Minibinder design against a Clostridium helix-turn-helix domain-containing protein

Target sequence: MFRGECLSYLRKQNNMTQEDLAKKLDLKRATISNMEVDRISPPLKTLEMLAKTFNVSIYYFLDTEDKDKKNKFPFIIPKKFHDKDDCMEYLSNREGLKNLYLEKLTDEELIDFANEIQNYIEILSYKYKKD

Starting binder sequence: SNLPKLSPKEAASKLKKLVRELKAENKMDPMDERDLLGMAEDLEEEDEEELFIALVVHLFNFAGDDKEKKSKIYDIAKRNSPRAAKILEKQ

Predicted structure:
């Protein structure tokens, strides 16, 4: 379930007004404002744009039953890889990547690649998730 | 056409006052105040119902347990948007 307070927190951490974010995403201010009070839930495309804008996984915006049932600021849980060793472990478990020459990537390129893969997996998981 | 609706300017003025009161009571931070004042200003120029609903819902949430402020917000909502009023009643 989308949590509007997670969006509000990230937006404020980036020193953006609701209008600033709306303009950046080509959305109405009312849409941003209503998402932040849980009146509406973003469609998948909007959730993808939010995740990309704030450089987080879409999973950050989703409530789990075991977390954050209280009225606290949302806990930022980075679903992103930040160093080479984590990226290599993650990628080595992906059979479909065996035709790629990962060892010639820079550390930055490898991290970017792993995060792009993980972002697509999370988007698809959101699309096909069970209620 | 003699409806009891507040004009856009009258509604915006009342809502801005409530934003400033809640900020003065430390019930919202400065960025929240800036956002809500901006929404009220936009409503002054164009009375768009989804923006109006967003503004009154935010104010209702910031009012917390202040029943007098919630009643004022509800009265404004009820005059200008039956949909907004119904949404606030479920809070």
């Amino acid at each position: 379930m989308f949590r509007g307070e997670c969006l509000s927190y990230l937006r404020k951490q980036n020193n953006m007004t609701q209008e600033d974010l709306a303009k950046k995403l080509d959305l109405k201010r009312a849409t941003i404002s209503n998402m932040e009070v849980d009146r509406i839930s973003p469609p998948l495309k909007t959730l993808e744009m939010l995740a990309k804008t704030f450089n987080v996984s879409i999973y950050y915006f989703l409530d789990t039953e075991d977390k954050d049932k209280k009225n606290k600021f949302p806990f930022i849980i980075p679903k992103k890889f930040h160093d080479k060793d984590d990226c290599m472990e993650y990628l080595s478990n992906r059979e479909g990547l065996k035709n790629l020459y990962l060892e010639k990537l820079t550390d930055e390129e490898l991290i970017d690649f792993a995060n792009e893969i993980q972002n697509y997996i999370e988007i698809l998981s959101y699309k096909y998730k069970k209620d | 056409s003699n409806l009891p609706k507040l004009s856009p300017k009258e509604a915006a003025s009342k809502l801005k006052k409530l934003v400033r009161e809640l900020k003065a009571e430390n019930k919202m931070d400065p960025m929240d105040e800036r956002d809500l004042l901006g929404m009220a200003e936009d409503l002054e120029e164009e009375d768009e119902e989804e923006l109006f609903i967003a503004l009154v819902v935010h104010l209702f949430n910031f009012a917390g347990d202040d029943k007098e402020k919630k009643s004022k917000i509800y009265d404004i909502a009820k005059r200008n948007s039956p949909r907004a009023a119904k949404i606030l009643e479920k809070q």

All structures and effects on binding described here are computational predictions, not measurements.

Step 1. Binder Glu50 goes to Ser. From helix 3, the glutamate forms a salt bridge with target Arg39 and hydrogen bonds to target Asn34. The mutation is predicted to reduce affinity, so the starting design remains the reference, the best design so far. Serine keeps the bonds to Asn34 but loses the salt bridge, which suggests that pairing a charge with Arg39 matters.

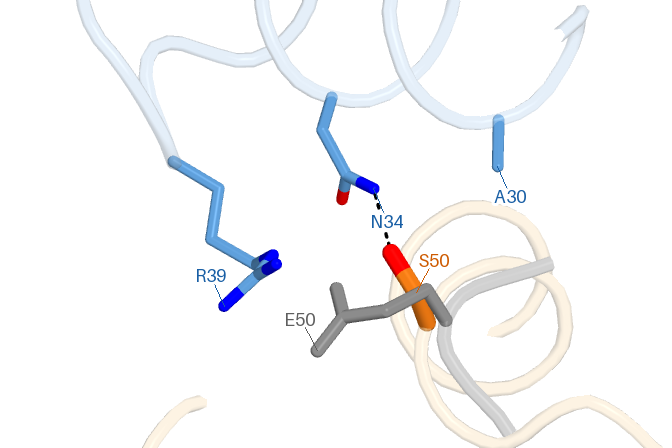
Glu50 to Ser beside target Ala30, Asn34 and Arg39, with the old side chain in gray, the new one in orange and target residues in blue. The close-ups each come from a single predicted structure, whose polar contacts are dashed; the discussion ignores those that don't recur across predictions.

Step 2. Binder Arg83, in helix 5, goes to Glu. The arginine sits close to another positive charge, target Arg39. Checked in silico, this looks like an upgrade, and the variant becomes the reference. Glu83 only grazes Arg39, and binder Arg34 loses its contact with target Thr17. The gain probably comes from relieving repulsion, since no new salt bridge appears.

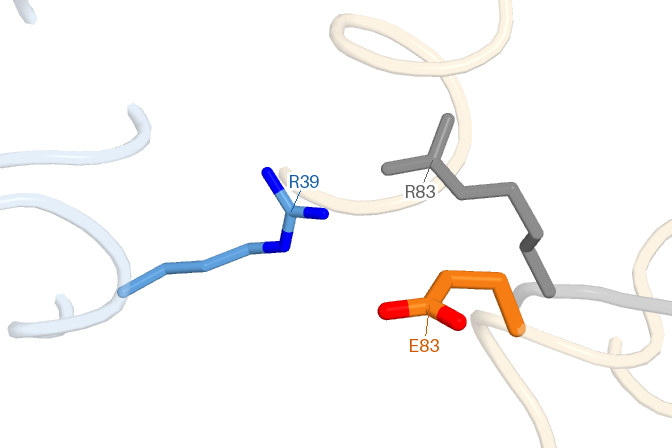
Arg83 to Glu beside target Arg39.

Step 3. Binder Gln91 goes to Arg. This last residue of the chain has no lasting contact with the target. The modelled variant holds the target about as firmly as the reference and is not kept. Arg91 hydrogen bonds to the backbone of target Val37, and binder Arg34 returns to Thr17. A bond from a potentially mobile chain end may be worth little.

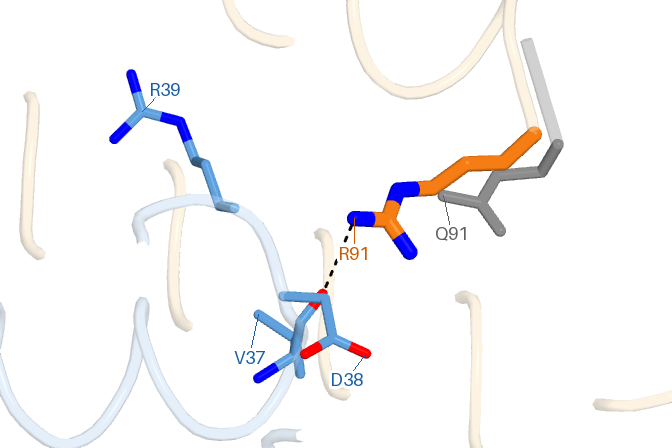
Gln91 to Arg beside target Val37, Asp38 and Arg39.

Step 4. The binder takes Asp35 to Leu, Glu50 to Gly and Asn61 to Tyr. Asp35, in helix 2, pairs with target Arg11, rests against Thr17 and Gln18, and hydrogen bonds to the Gln18 backbone. Glu50 engages target Asn34 and Arg39, while Asn61 brushes Val37. Predicted affinity comes out far behind the reference, and the set is dropped. The variant cannot be placed reliably on the target. Removing two acids that pair with arginines is a plausible cause, though no single mutation can be blamed.

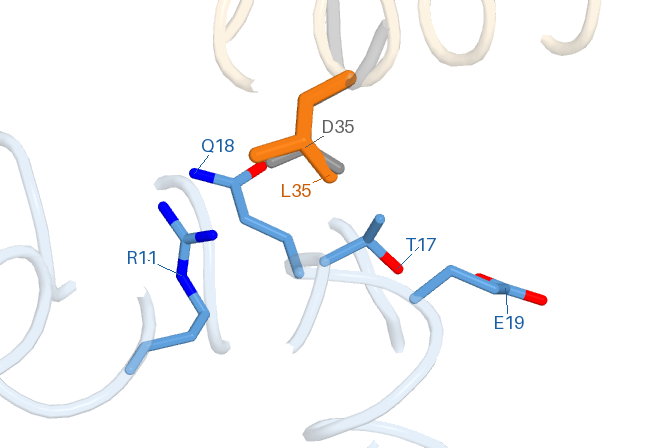
Asp35 to Leu, laid onto the earlier design's pose, with target Arg11, Thr17, Gln18 and Glu19.

Step 5. The binder takes Met31 to Tyr, Asp35 to Ser and Ile53 to Ala. Met31 lies against target Lys12, Asn15 and Met16, Asp35 bridges to Arg11, and Ile53 leans on Arg39. For binding, the set presumably makes the design far inferior to the reference, and it is discarded. Tyr31 loses Lys12, Ser35 keeps only Gln18, and Ala53 hardly reaches Arg39. Binder Asp32 picks up Arg11 and Lys12 contacts, and His58 bonds to Gln18, but these apparently cannot offset the lost packing and the Asp35 salt bridge.

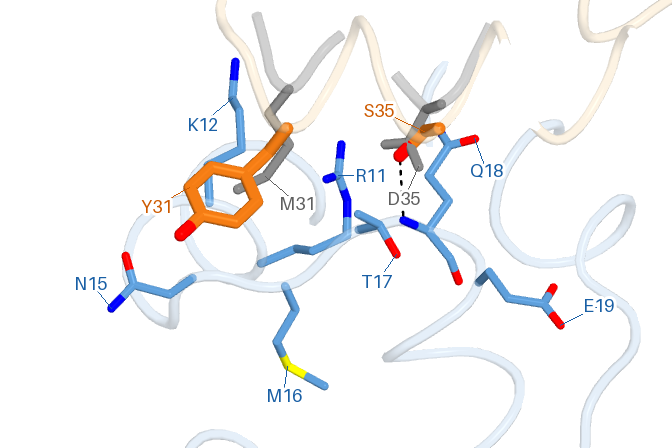
Met31 to Tyr and Asp35 to Ser, with target Arg11, Lys12, Asn15, Met16, Thr17 and Gln18.

Step 6. The binder takes Asp29 to Glu, Asp42 to Gln, Leu51 to Met and Asn61 to Tyr. Asp29 and Asp42 form salt bridges with target Lys12 and Arg29 respectively, Leu51 meets Ala30, and Asn61 skims Val37. Predicted binding is weaker, so the reference stands. Met51 covers both Arg29 and Ala30, but Tyr61 finds no partner, both salt bridges disappear, and binder His58 loses a hydrogen bond to Ser33. These polar losses probably dominate. Glu29 keeps its charge yet loses its bridge, hinting that side-chain length matters too.

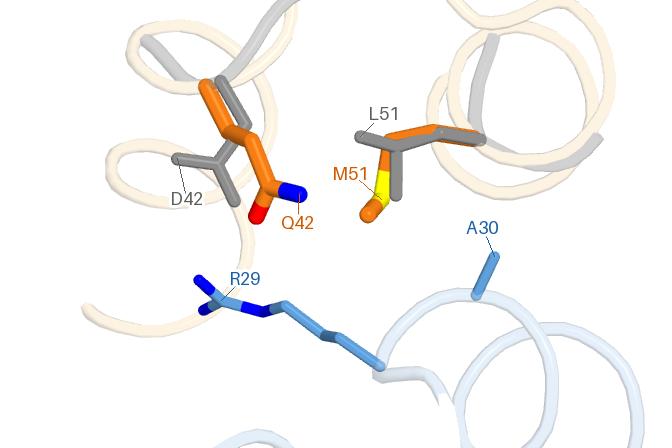
Leu51 to Met and Asp42 to Gln beside target Arg29 and Ala30.

Step 7. Binder Ala54, in helix 3, goes to Gly. Its methyl group sits against target Ser33. The mutation is expected to leave affinity essentially unchanged and is not adopted here. Gly54 makes only faint contact with Ser33 and Asn34, while binder His58 gains a hydrogen bond to target Gln18. Either the methyl contributes little or the new bond compensates.

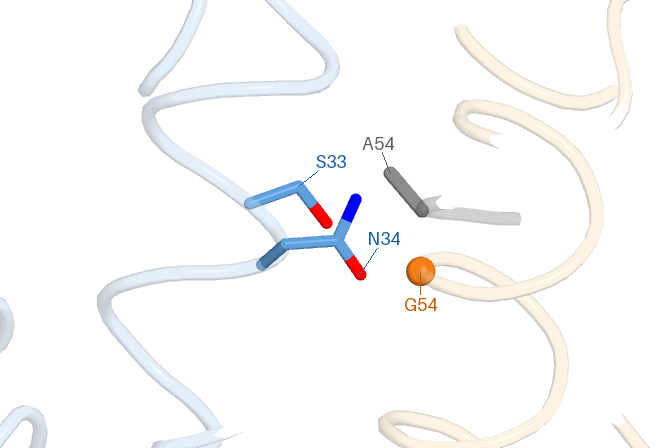
Ala54 to Gly beside target Ser33 and Asn34.

Step 8. The binder takes Met28 to Phe, Ala54 to Gly, Ile87 to Val and Gln91 to Arg. Met28 and Gln91 have no persistent target contacts, Ala54 meets Ser33, and Ile87 rests on Arg39. In silico the combination looks like an upgrade, and all four mutations enter the reference. Phe28 makes no steady contact, Gly54 grazes Ser33 and Asn34, Val87 stays on Arg39, and Arg91 bonds to the Val37 backbone. Binder Met39 loses its packing against Ser33. Gly54 and Arg91 are each neutral alone, so the gain may lie with the other two or with the combination; the contacts do not settle it.

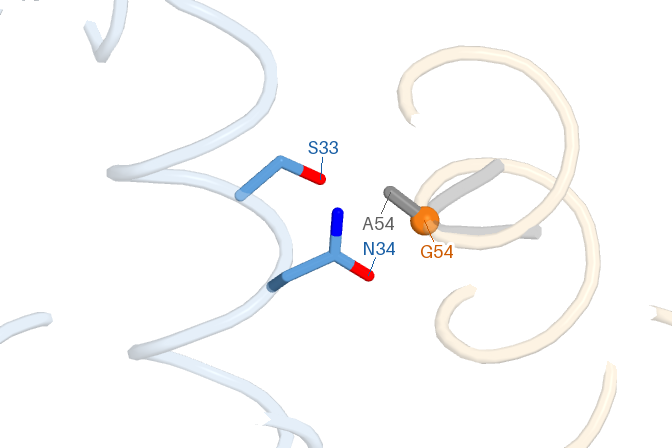
Ala54 to Gly, one mutation of the set, beside target Ser33 and Asn34.

Step 9. Binder Leu51 goes to Arg. In the reference, the leucine lies across target Arg29 and Ala30. The modelled variant holds the target less firmly and is set aside. Arg51 scarcely touches Ala30, and binder Gly38 and Glu50 lose their backbone hydrogen bonds to Arg29 and Asn34. Trading a hydrophobic contact for a positive charge near Arg29 probably unsettles this patch.

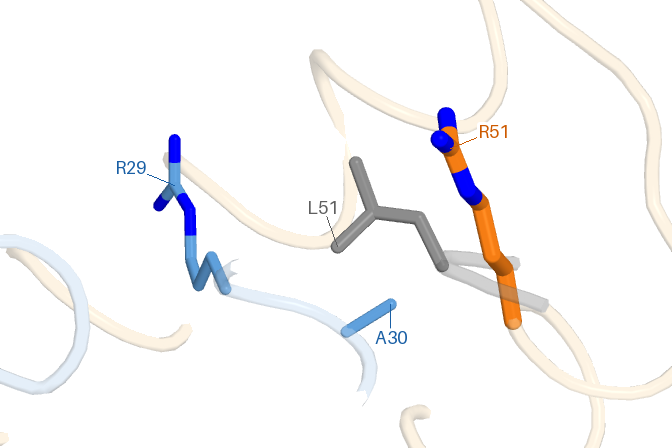
Leu51 to Arg beside target Arg29 and Ala30.

Step 10. Binder Lys86, in helix 5, goes to Arg. The lysine has no regular partner on the target. Computed affinity comes out even with the reference, which is retained. Arg86 finds no partner either, consistent with a charge-preserving swap outside the interface.

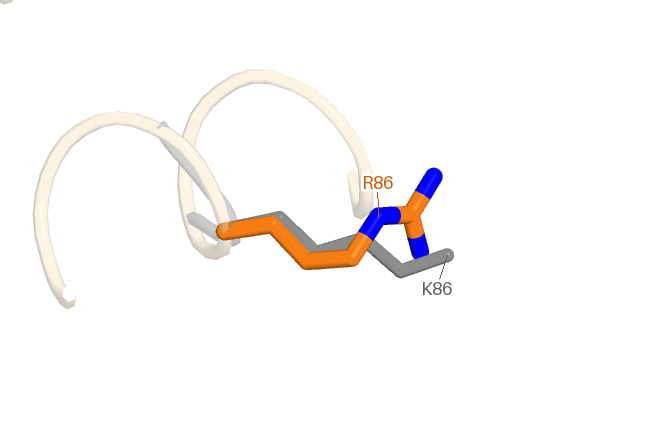
Lys86 to Arg, with no target residue near enough to draw.

Step 11. The binder takes Asp35 to Tyr, Gly54 to Ala, His58 to Lys and Arg91 to Tyr. Asp35 holds target Arg11, Thr17 and Gln18, and Gly54 lies near Ser33 and Asn34. His58 hydrogen bonds to Ser33 and rests on Val37, whose backbone bonds to Arg91. The variant is predicted to be far inferior at binding and is not kept. No dependable bound arrangement emerges. Earlier designs accommodate Ala54 and do without Arg91, so suspicion falls mainly on positions 35 and 58.

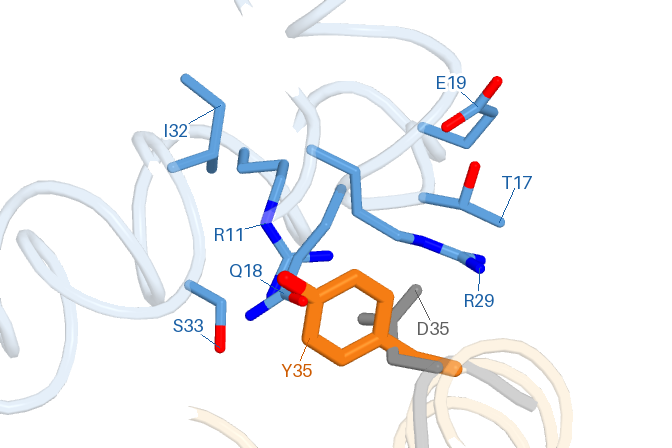
Asp35 to Tyr, laid onto the earlier design's pose, with target residues including Arg11, Thr17, Gln18 and Arg29.

Step 12. Binder Glu50 goes to Gln. The glutamate pairs with target Arg39 and makes a backbone hydrogen bond to Asn34. Computed binding is weaker, and the reference is unchanged. Gln50 keeps the Asn34 bond and hydrogen bonds to Arg39, while binder Met31 slips off Thr17. Glutamine has nearly the shape of glutamate without the charge, so together with Ser50 in step 1 this points to the negative charge as the useful feature.

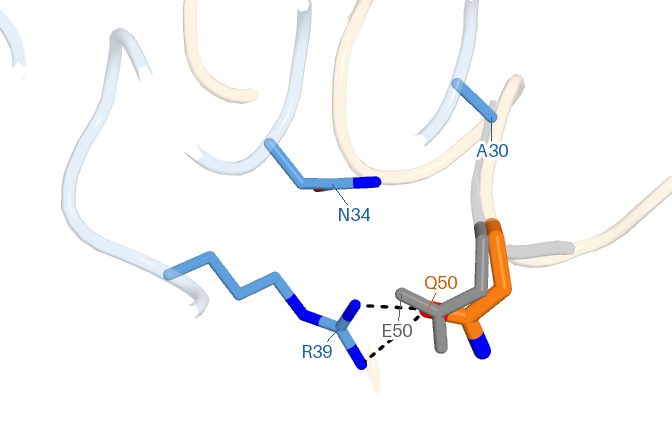
Glu50 to Gln, with the old binder laid onto the new pose, beside target Ala30, Asn34 and Arg39.

Step 13. The binder takes Asp29 to Tyr, Asp35 to Pro and Val57 to Ile. The aspartates pair with target Lys12 and Arg11 respectively, and Val57 sits against Val37. These mutations are predicted to reduce affinity sharply and are left behind. The variant's position on the target is uncertain. Both acids are gone, and proline may also distort helix 2, but these effects cannot be separated from that of Ile57.

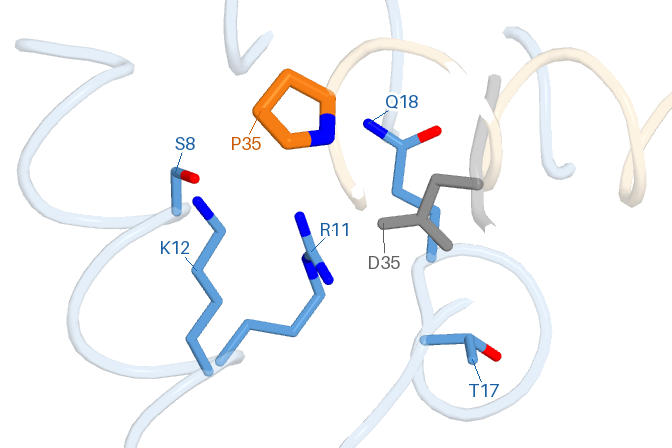
Asp35 to Pro, laid onto the earlier design's pose, with target Ser8, Arg11, Lys12, Thr17 and Gln18.

Step 14. The binder takes Asp47 to Pro, Val57 to Thr and Asp75 to Glu. Only Val57 has a steady target contact, with Val37; Asp47 is in a loop and Asp75 in helix 4. The in silico check suggests an upgrade, and all three mutations join the reference. Thr57, similar in shape to valine, stays against Val37, and binder His58 now also nestles against Ser33. Pro47 and Glu75 stay clear of the target. A closer fit at His58 or a stiffer loop could help, but no mutation is isolated.

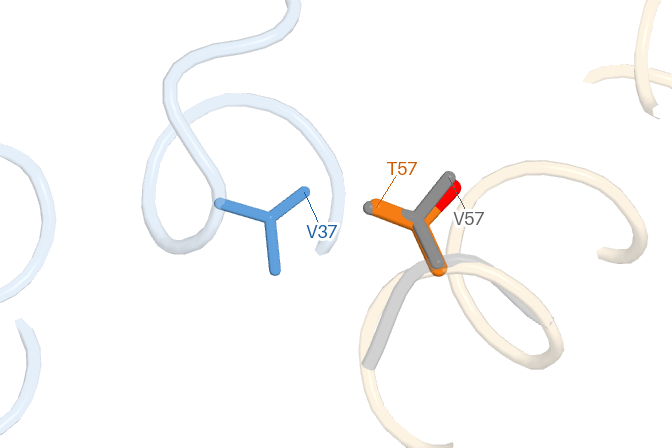
Val57 to Thr beside target Val37.

Step 15. The binder takes Arg34 to Asn, Met39 to Phe and Ile53 to Phe. Arg34 rests on target Thr17, Met39 lightly touches Gln18, Arg29 and Ser33, and Ile53 lies against Arg39. The variant is predicted to hold the target far less firmly and is discarded. It settles into no trustworthy pose. Two rigid aromatic rings may crowd the interface, although Asn34 could also contribute.

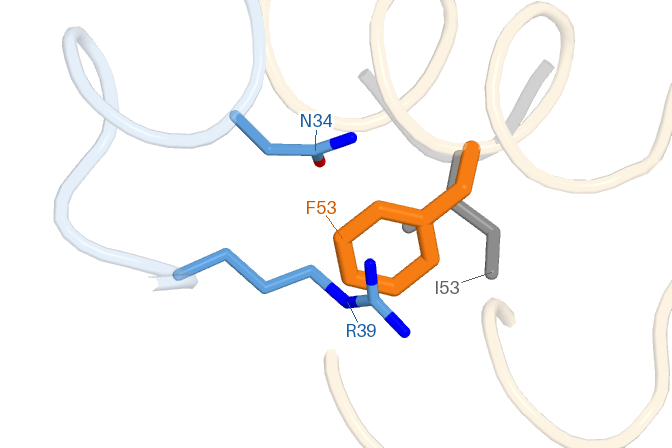
Ile53 to Phe, laid onto the earlier design's pose, with target Asn34 and Arg39.

Step 16. The binder takes Met31 to Arg, Asp35 to Arg and Arg91 to Glu. Met31 spans target Lys12, Asn15, Met16 and Thr17, Asp35 pairs with Arg11, and Arg91 bonds to the Val37 backbone. Predicted affinity falls far behind the reference, which stays in place. The variant has no reliable placement to inspect. The new arginines would face target Arg11 and Lys12, making repulsion a likely contributor.

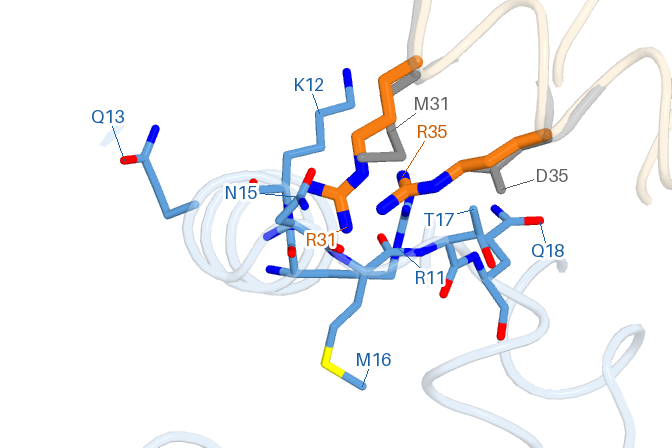
Met31 to Arg and Asp35 to Arg, laid onto the earlier design's pose, with target residues including Arg11, Lys12, Asn15 and Gln18.

Step 17. The binder takes Arg20 to Asn, Leu22 to Ile and Arg34 to Lys. The first two, in helix 1, make no lasting target contact, while Arg34 meets Thr17. Binding is presumably on par with the reference, and the set is not carried forward. Lys34 keeps the Thr17 contact, probably because it offers a similarly long side chain. Binder Asp29 loses its salt bridge to Lys12 at no evident net cost, so that bridge may be dispensable.

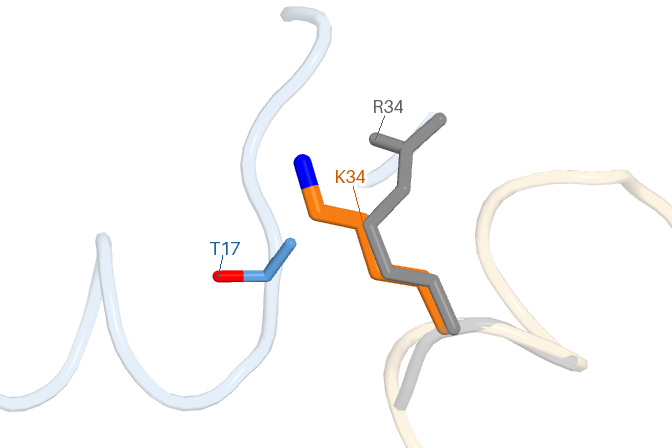
Arg34 to Lys, with the old binder laid onto the new pose, beside target Thr17.

Step 18. Binder Leu55, in helix 3, goes to Ala. The leucine only brushes target Ser33. Predicted binding is about the same, and the mutation is not kept. Ala55 has the same marginal contact, suggesting that the larger side chain adds little to the interface.

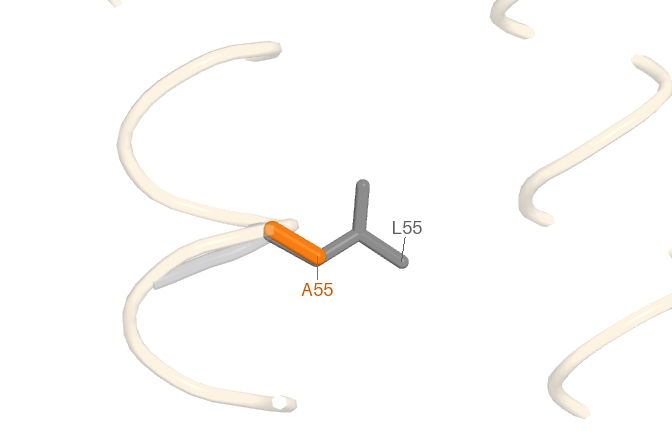
Leu55 to Ala, with no target residue near enough to draw.

The best design overall is the reference from step 14, predicted to bind far better than the start, with a confidently modelled interface. It carries Met28 to Phe, Asp47 to Pro, Ala54 to Gly, Val57 to Thr, Asp75 to Glu, Arg83 to Glu, Ile87 to Val and Gln91 to Arg.

Final binder sequence: SNLPKLSPKEAASKLKKLVRELKAENKFDPMDERDLLGMAEDLEEEPEEELFIGLVTHLFNFAGDDKEKKSKIYEIAKRNSPEAAKVLEKR

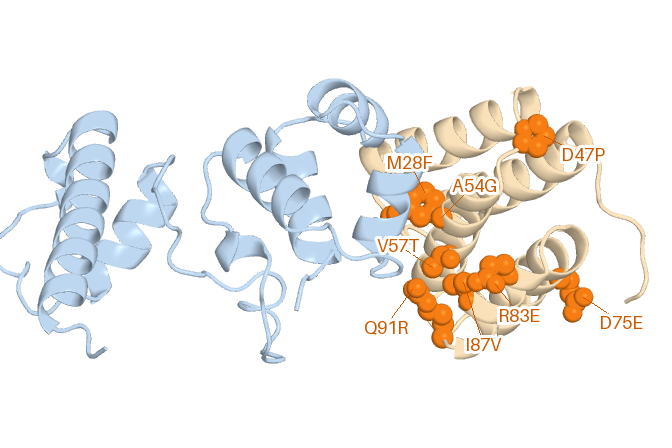
The final complex, with the target in pale blue, the binder in pale orange and side chains that differ from the start as orange spheres.

The predictions favor a binder that meets this target's basic residues with acids, mainly from helices 2 and 3. The clearest case is target Arg39, which favors a negative charge at binder position 50 and Glu over Arg at 83. Binder Asp35, facing target Arg11, Thr17 and Gln18, also appears central: every variant replacing it fares far worse, though always with other mutations present. Binder Asp42 pairs with target Arg29, and Asp29 and Asp32 with Lys12, but their individual importance is less certain.

Around these charge pairs, the predictions favor moderately sized side chains. Binder Met31 covers the target's Asn15 to Thr17 loop, Leu51 lies on Arg29 and Ala30, Ile53 and Val87 on Arg39, and Thr57 on Val37. Binder His58 supplies hydrogen bonds to target Gln18 and Ser33. Positions 54, 55, 86 and 91 tolerate the single swaps tried. The changes to avoid are neutralizing Glu50, replacing Asp35, placing positive charges opposite the target's arginines and, more tentatively, putting bulky aromatics at positions 39 and 53.